# Mutating a minibinder against the response regulator receiver protein of Tepidanaerobacter acetatoxydans

Target sequence: MDKIKISIISNETPLSERIKDMLNSLNIFEVDCVDNIEKCSNYYDILMIDMDSFKRESQKALMQIIKKLSRHKKIILLKDMDHANYLQKINILTKPLTEMKLINAICNSMMEDFPEDISEIIV

Starting minibinder: MKKKYKKLIEKLLSVNSPRVRGFVEVWVELHNASKKELEEAIEEAKKAGDKEKASLAEEFYQIKFGN

Backbone model:
Amino acid sequence: MDKIKISIISNETPLSERIKDMLNSLNIFEVDCVDNIEKCSNYYDILMIDMDSFKRESQKALMQIIKKLSRHKKIILLKDMDHANYLQKINILTKPLTEMKLINAICNSMMEDFPEDISEIIV
Amino acid sequence: MKKKYKKLIEKLLSVNSPRVRGFVEVWVELHNASKKELEEAIEEAKKAGDKEKASLAEEFYQIKFGN
């Protein structure tokens, strides 16, 4: 029961299952995958959202919810972007995913300081 | 939130993956590094051809001391 709880929100099931398998192999994470933020339990330390798996209108609605949640929860956004161009945005995880990118994103999300408002990234 | 952060790092340093343990050891080294130490680590990694460490060190430099 002393595992780090991660919830993954994605409409791309193969990707979310791959992330879950990578994290579970380390035996320190408890991972849950859902396709809708409203199905997500409130018992997570880190929330991963595969933004590209949702339609644009749903992404806007998701960002409003993320803005409220970010005050209490650590959020990682999975985006199909070059990671090198967004070094200052430590809560963004770029595809293609590797185990090391995933571990880096998790470590960064748990850091004390979060330098930028997440709403600025999406607008 | 600091307690969970330390707990995460401690757990990652104990996982059954030498590759993950090694990565996290470097991550902690760079996280704890001063500005000068990061500048030296970037330069050293580039000279050694260690692109992965150089990229990670540059990421930490931007997070801690960039705009």

All structures and changes in binding described here were computed, not measured.

## p.Val20Tyr

Applied to the starting design, p.Val20Tyr was predicted to disfavor binding strongly. Val20, in the binder's second helix, had rested against target Leu26 and Glu99. With tyrosine there, the complex could not be modelled with confidence, so crowding by the larger ring was only a guess. The starting design remained the current lead.

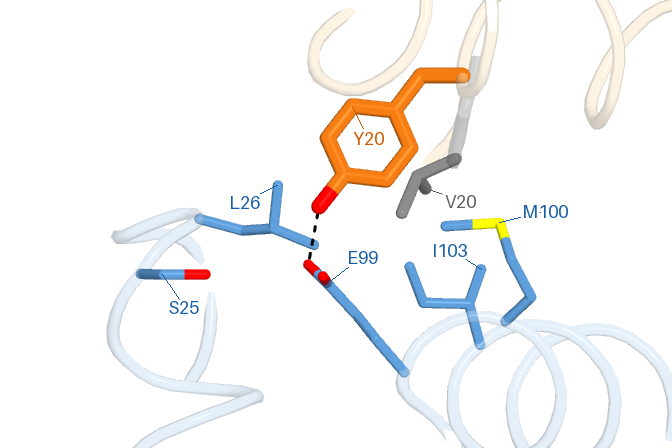
Binder p.Val20Tyr near target Leu26, Glu99, Met100 and Ile103, with the old side chain gray, the new one orange and target residues blue. In every panel, a dashed line is a polar contact in that particular model; the description keeps to bonds found in a majority of the models.

## p.Lys4Asn and p.Val20Tyr

The mutant combining p.Lys4Asn and p.Val20Tyr looked like a worse binder than the current lead in the prediction. Tyr20 now reached target Leu26, Glu99, Met100 and Ile103 and hydrogen-bonded to Glu99. However, the binder shifted and its Val15 left target Leu26 and Ile28. In the first helix, Asn4 touched target Met110 but gave up lysine's salt bridge to Asp45. Either mutation could have contributed.

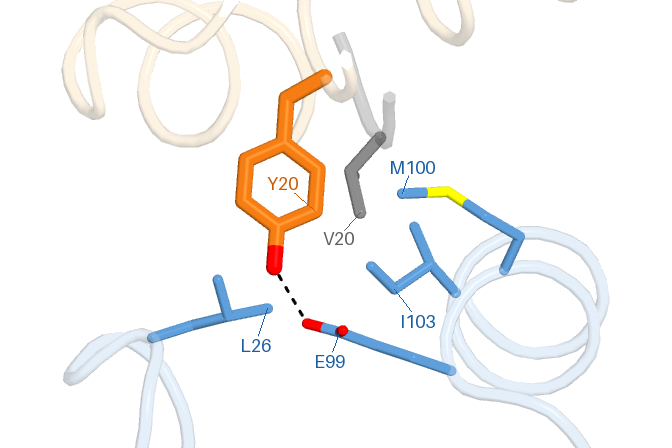
Binder p.Val20Tyr with target Leu26, Glu99, Met100 and Ile103.

## p.Lys4Ala and p.Leu8Phe

Versus the current lead, the p.Lys4Ala and p.Leu8Phe mutant was expected to bind about equally well. Ala4 lost the salt bridge to target Asp45. One turn along, Phe8 kept leucine's contacts with target Ile106 and Met110 and traded Phe29 for Ile4 and Cys107 as the binder shifted. A gain may have offset a loss, or neither mattered much. Neither mutation was kept.

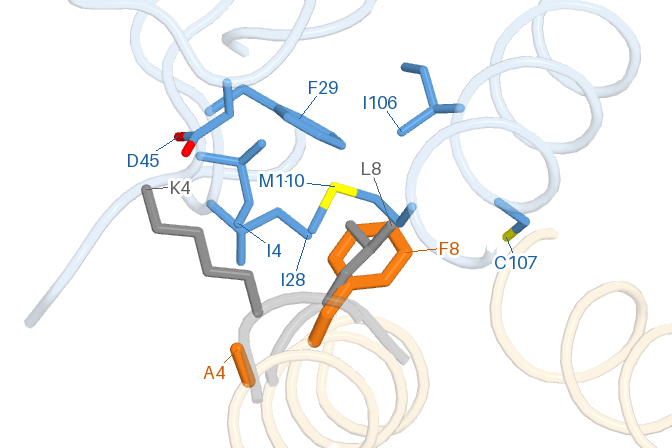
Binder p.Leu8Phe and p.Lys4Ala near target Ile4, Phe29, Asp45, Ile106, Cys107 and Met110.

## p.Glu52Leu

Given p.Glu52Leu, the binder was predicted to bind the target no differently. Glu52, in the fourth helix, had only grazed target Met100. Leucine might have suited a methionine neighbor, but it found no lasting contact, and the glutamate stayed.

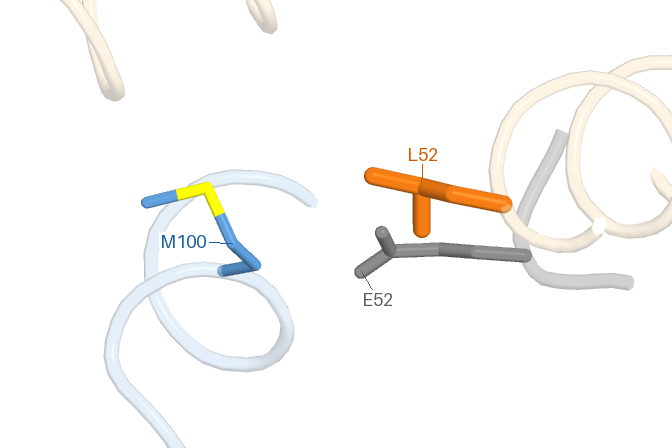
Binder p.Glu52Leu beside target Met100.

## p.Lys2Thr

Introduced alone, p.Lys2Thr was a neutral change for predicted binding. Lys2, in the binder's N-terminal loop, had no stable partner, and threonine merely brushed target Glu112. The current lead was unchanged.

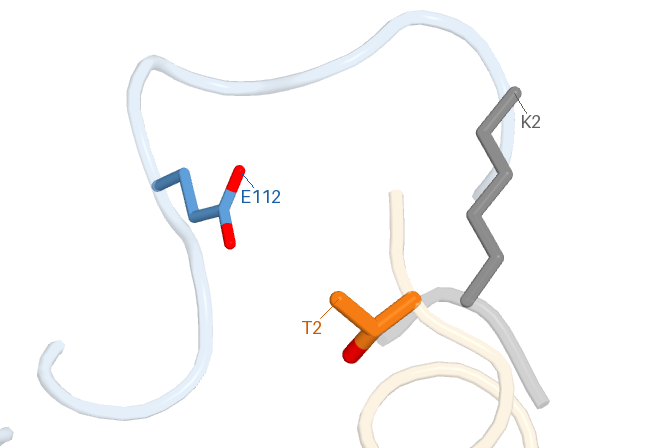
Binder p.Lys2Thr beside target Glu112.

## p.Lys2Thr and p.Glu59Gln

Against the target, the p.Lys2Thr and p.Glu59Gln mutant was predicted to perform better, and it became the current lead. Thr2 made no lasting contact and had been neutral alone, which pointed to Gln59 in the fourth helix. Like glutamate, it hydrogen-bonded to target Asn104 and Asn108, while binder Trp27 gained a bond to Asn108. An uncharged amide can both donate and accept hydrogen bonds and is cheaper to bury than a carboxylate, which may explain the gain.

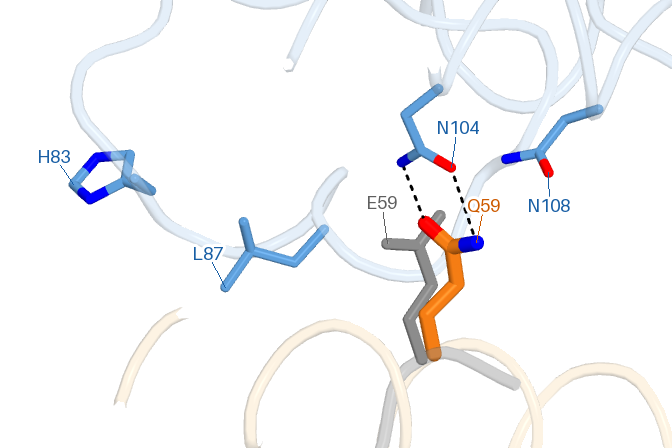
Binder p.Glu59Gln with target Asn104 and Asn108.

## p.Val15Glu

Applied to the current lead, p.Val15Glu disfavored binding in the model and was dropped. Val15, in the loop after the first helix, had covered target Leu26 and Ile28. Glutamate held neither, and binder Lys11 lost its hydrogen bond to the target Asp2 backbone. A charge probably made a poor partner for this hydrophobic patch.

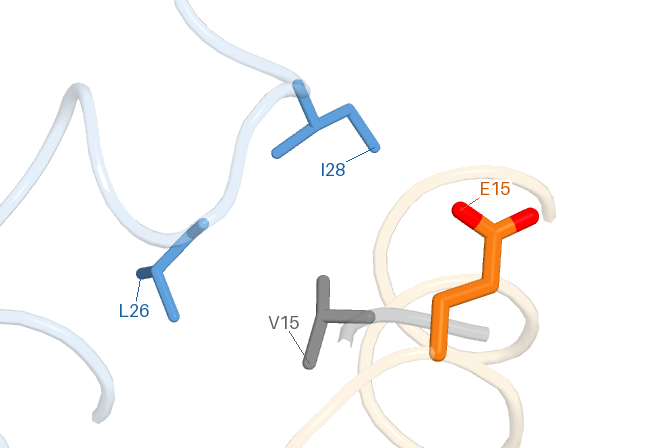
Binder p.Val15Glu near target Leu26 and Ile28.

## p.Leu12Glu and p.Leu56Ala

The p.Leu12Glu and p.Leu56Ala mutant looked like a weaker predicted binder than the current lead. Leu12, in the first helix, had nestled against target Ile28 and Ile103, whereas Glu12 met only target Met1, with the binder docked differently. Ala56 lost just a glancing contact with target Asn104. Charging a hydrophobic contact seemed the likelier cause, though the mutations were not separated.

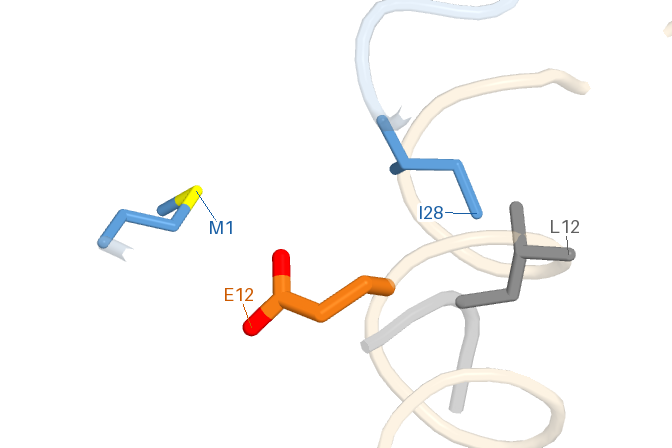
Binder p.Leu12Glu near target Met1 and Ile28, with the old binder overlaid on the new pose.

## p.Phe23Met and p.Gln59Glu

Versus the current lead, the p.Phe23Met and p.Gln59Glu mutant was expected to bind far worse. Phe23, in the second helix, had spanned target Met100, Ile103 and Asn104, but methionine no longer reached Asn104. Glu59 undid the earlier mutation and here failed to hydrogen-bond to target Asn104 or Asn108. Both changes loosened the hold around Asn104, so they may have shared the blame.

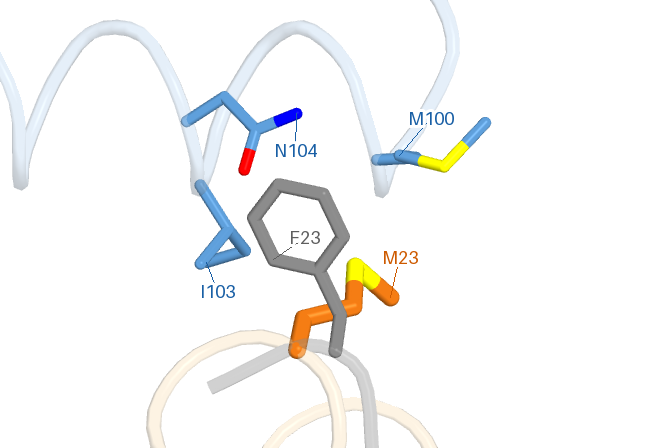
Binder p.Phe23Met with target Met100, Ile103 and Asn104.

## p.Lys11Leu and p.His31Ala

Given p.Lys11Leu and p.His31Ala, the binder was predicted to bind the target better, and this mutant became the current lead. In the first helix, Leu11 gave up lysine's hydrogen bond to the target Asp2 backbone, kept Ile28 and added Met1 and Ile4. In the second helix, Ala31 touched target Ile118 where histidine had touched Met111. Both mutations put nonpolar side chains against nonpolar partners, a plausible benefit that could not be assigned to either alone.

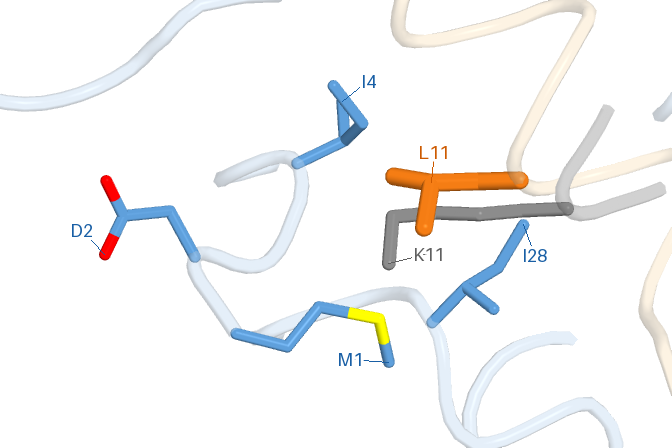
Binder p.Lys11Leu with target Met1, Asp2, Ile4 and Ile28.

## p.Lys7Arg and p.Arg19Glu

Introduced together, p.Lys7Arg and p.Arg19Glu were a setback for predicted binding. In the first helix, Arg7 kept lysine's hydrogen bond to the target Asp2 backbone but lost the salt bridge to its side chain. Glu19, in the second helix, still leaned on target Met100, as arginine had. The lost bridge or a new negative charge near target Glu99 might have mattered, and the pair was not kept.

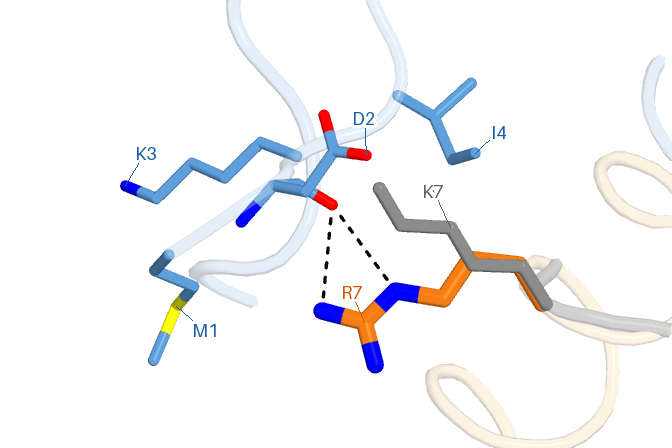
Binder p.Lys7Arg near target Met1, Asp2, Lys3 and Ile4.

## p.Ile9Phe and p.Phe23Lys

Against the target, the p.Ile9Phe and p.Phe23Lys mutant performed far worse than the current lead in the prediction. No reliable complex emerged. Binder Ile9 had touched target Ile121, and Phe23 had lain across target Met100, Ile103 and Asn104. Lysine on that largely hydrophobic surface was an obvious suspect, but extra bulk at position 9 could also have interfered.

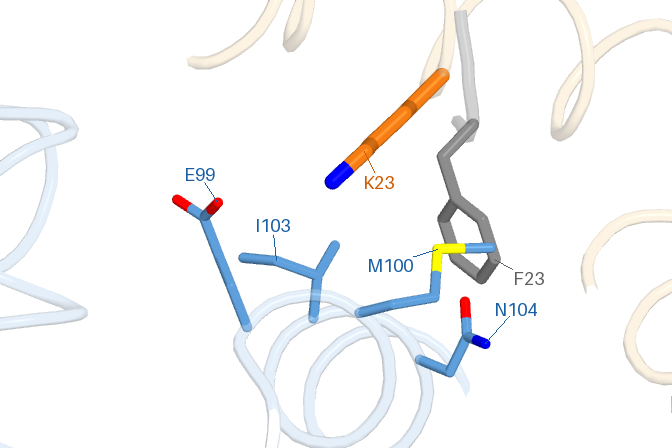
Binder p.Phe23Lys near target Glu99, Met100, Ile103 and Asn104.

## p.Glu52Val and p.Leu56Tyr

Applied to the current lead, p.Glu52Val and p.Leu56Tyr strongly disfavored computed binding. Val52 lost the contact that glutamate by now made with target Met100, while Tyr56 pressed against target Asn104, which leucine had only skimmed. These small changes did not explain so large a drop. Leucine had been tolerated at position 52 in the starting design, so the bulky tyrosine was a tentative suspect.

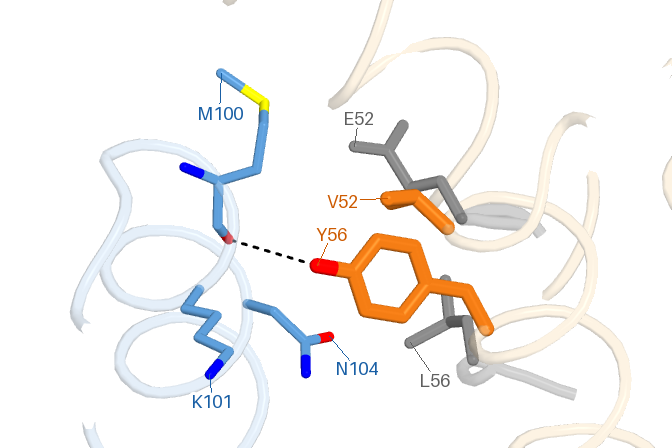
Binder p.Leu56Tyr and p.Glu52Val near target Met100, Lys101 and Asn104.

## p.Ile9Val and p.Phe23Val

The p.Ile9Val and p.Phe23Val mutant looked like a much worse binder than the current lead in the model. Val9 fell short of target Ile121, and Val23 kept target Met100 and Ile103 but lost Asn104. The binder shifted, breaking the salt bridge from its Lys4 to target Asp45. Every mutant lacking Phe23 had fared very poorly, suggesting that the broad ring mattered, although each carried another mutation too.

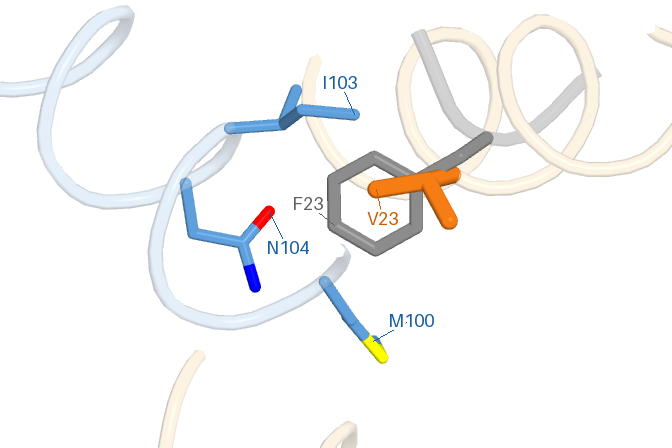
Binder p.Phe23Val with target Met100, Ile103 and Asn104.

## p.Trp27Lys

Versus the current lead, p.Trp27Lys was predicted to bind worse. Lysine preserved the hydrogen bonds to target Asn104 and Asn108 and the contact with Cys107, but lost the indole's packing against Asn108 and Met111. The binder shifted, and its Gln59 let go of target Asn104. This second-helix position apparently needed a broad surface as well as a hydrogen-bond donor.

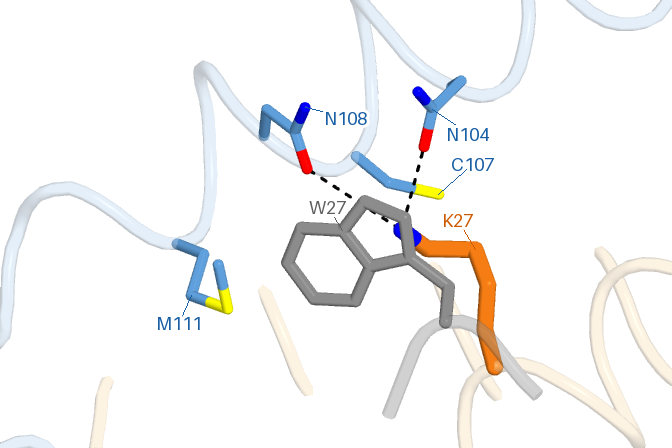
Binder p.Trp27Lys with target Asn104, Cys107, Asn108 and Met111.

## p.Met1Tyr

Given p.Met1Tyr, the binder was expected to bind the target less well. Its N-terminal methionine had only flicked against target Lys74 and Glu112, and tyrosine settled on nothing. Such faint contacts offered no clear explanation, and Met1 stayed.

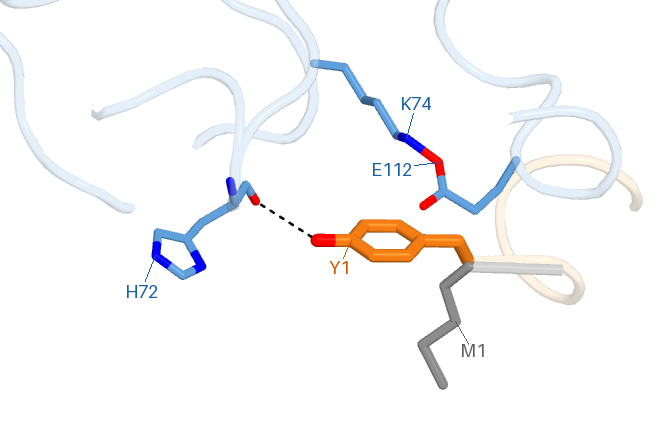
Binder p.Met1Tyr near target His72, Lys74 and Glu112.

## p.Tyr5Phe

Introduced into this binder, p.Tyr5Phe was an improvement for predicted binding and became the current lead. The first-helix ring kept target Met110, Met111 and Ile121 and added Cys107, though binder Leu11 lost target Ile4. Tyrosine's hydroxyl had made no hydrogen bond to the target, so removing it probably let the ring sit more comfortably among nonpolar side chains.

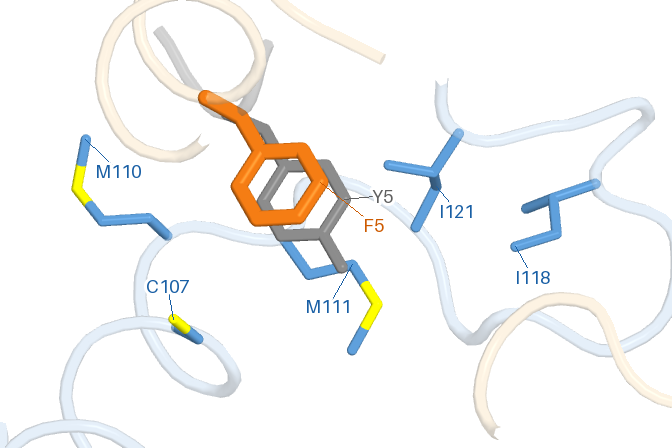
Binder p.Tyr5Phe with target Cys107, Met110, Met111, Ile118 and Ile121.

## p.Phe60Ala

Against the target, the p.Phe60Ala mutant was predicted to perform worse than the current lead and was dropped. Phe60, in the fourth helix, had made only marginal contact with target Asn108, and alanine made none. That hardly accounted for the result, though the ring may have supported the binder's own fold.

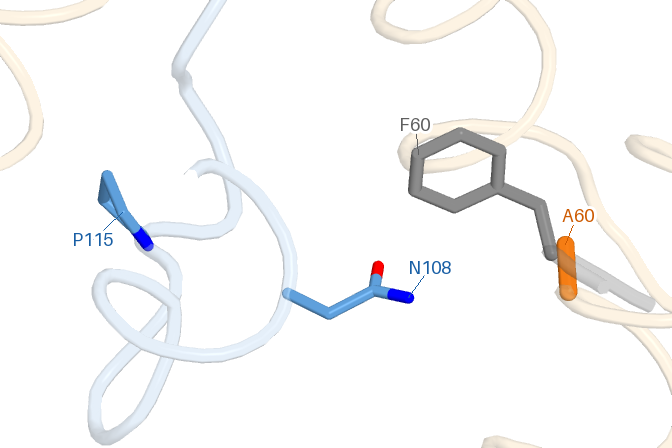
Binder p.Phe60Ala near target Asn108 and Pro115.

## p.Lys7Arg and p.Arg19Glu

Applied to the current lead, which now carried Phe5, p.Lys7Arg and p.Arg19Glu were roughly neutral for predicted binding. This time binder Lys7 had no salt bridge to lose. Arg7 touched target Asp2 and hydrogen-bonded to its backbone, while Glu19 retained only a light touch on target Met100. The different starting contacts may explain why the pair had cost more earlier. It was again left out.

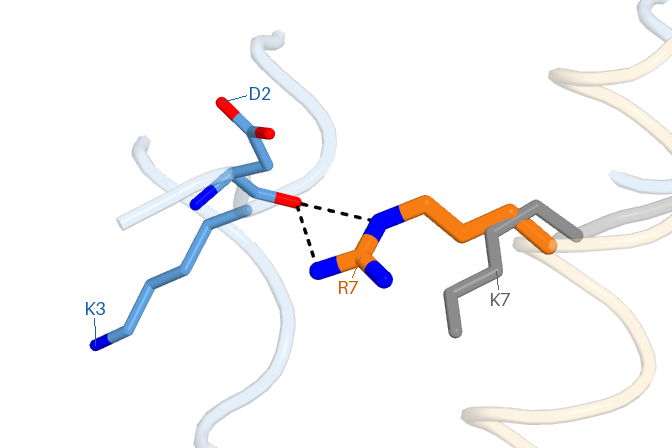
Binder p.Lys7Arg near target Asp2 and Lys3.

## What the predictions favored

The best design carried p.Lys2Thr, p.Tyr5Phe, p.Lys11Leu, p.His31Ala and p.Glu59Gln. It was predicted to bind far better than the starting design, with a confidently modelled interface.

Final sequence: MTKKFKKLIELLLSVNSPRVRGFVEVWVELANASKKELEEAIEEAKKAGDKEKASLAEQFYQIKFGN

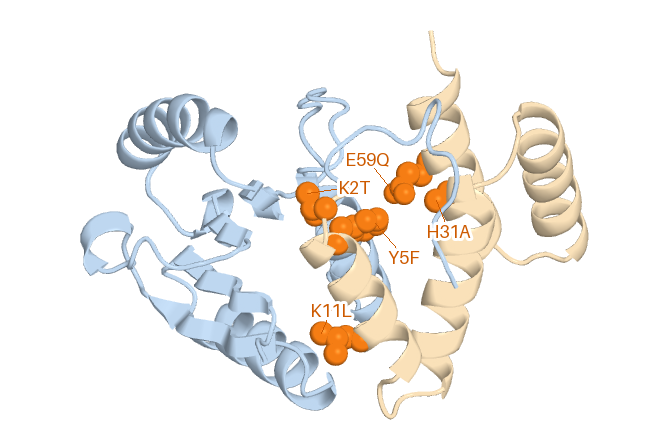
The final complex, with the target pale blue, the binder pale orange and side chains that differ from the start shown as orange spheres.

The predictions favored nonpolar side chains along the target helix running from Glu99 to Met110 and on the patch beside it. Binder Phe5 and Leu8 covered target Cys107 and Met110, with Phe5 and Ile9 also reaching Ile121. Binder Leu11, Leu12 and Val15 gathered around target Ile28, with Val15 extending to Leu26.

Large aromatics were preferred at binder positions 23 and 27, with phenylalanine over target Met100, Ile103 and Asn104, and tryptophan over Cys107 and Met111. Target Asn104 and Asn108 seemed best served by uncharged hydrogen-bonding partners, namely binder Trp27 and Gln59. Binder Lys4 paired with target Asp45, though one mutant lost that bridge at no net cost.

The models argued against charges at binder positions 15 and 27 and against an unpaired hydroxyl at position 5. Tyrosine at position 20 fared poorly, as did replacing Met1 with tyrosine or Phe60 with alanine, despite their faint target contacts. With less certainty, because the mutations came in pairs, the predictions also discouraged a charge at position 12, tyrosine at position 56 and giving up the ring of Phe23.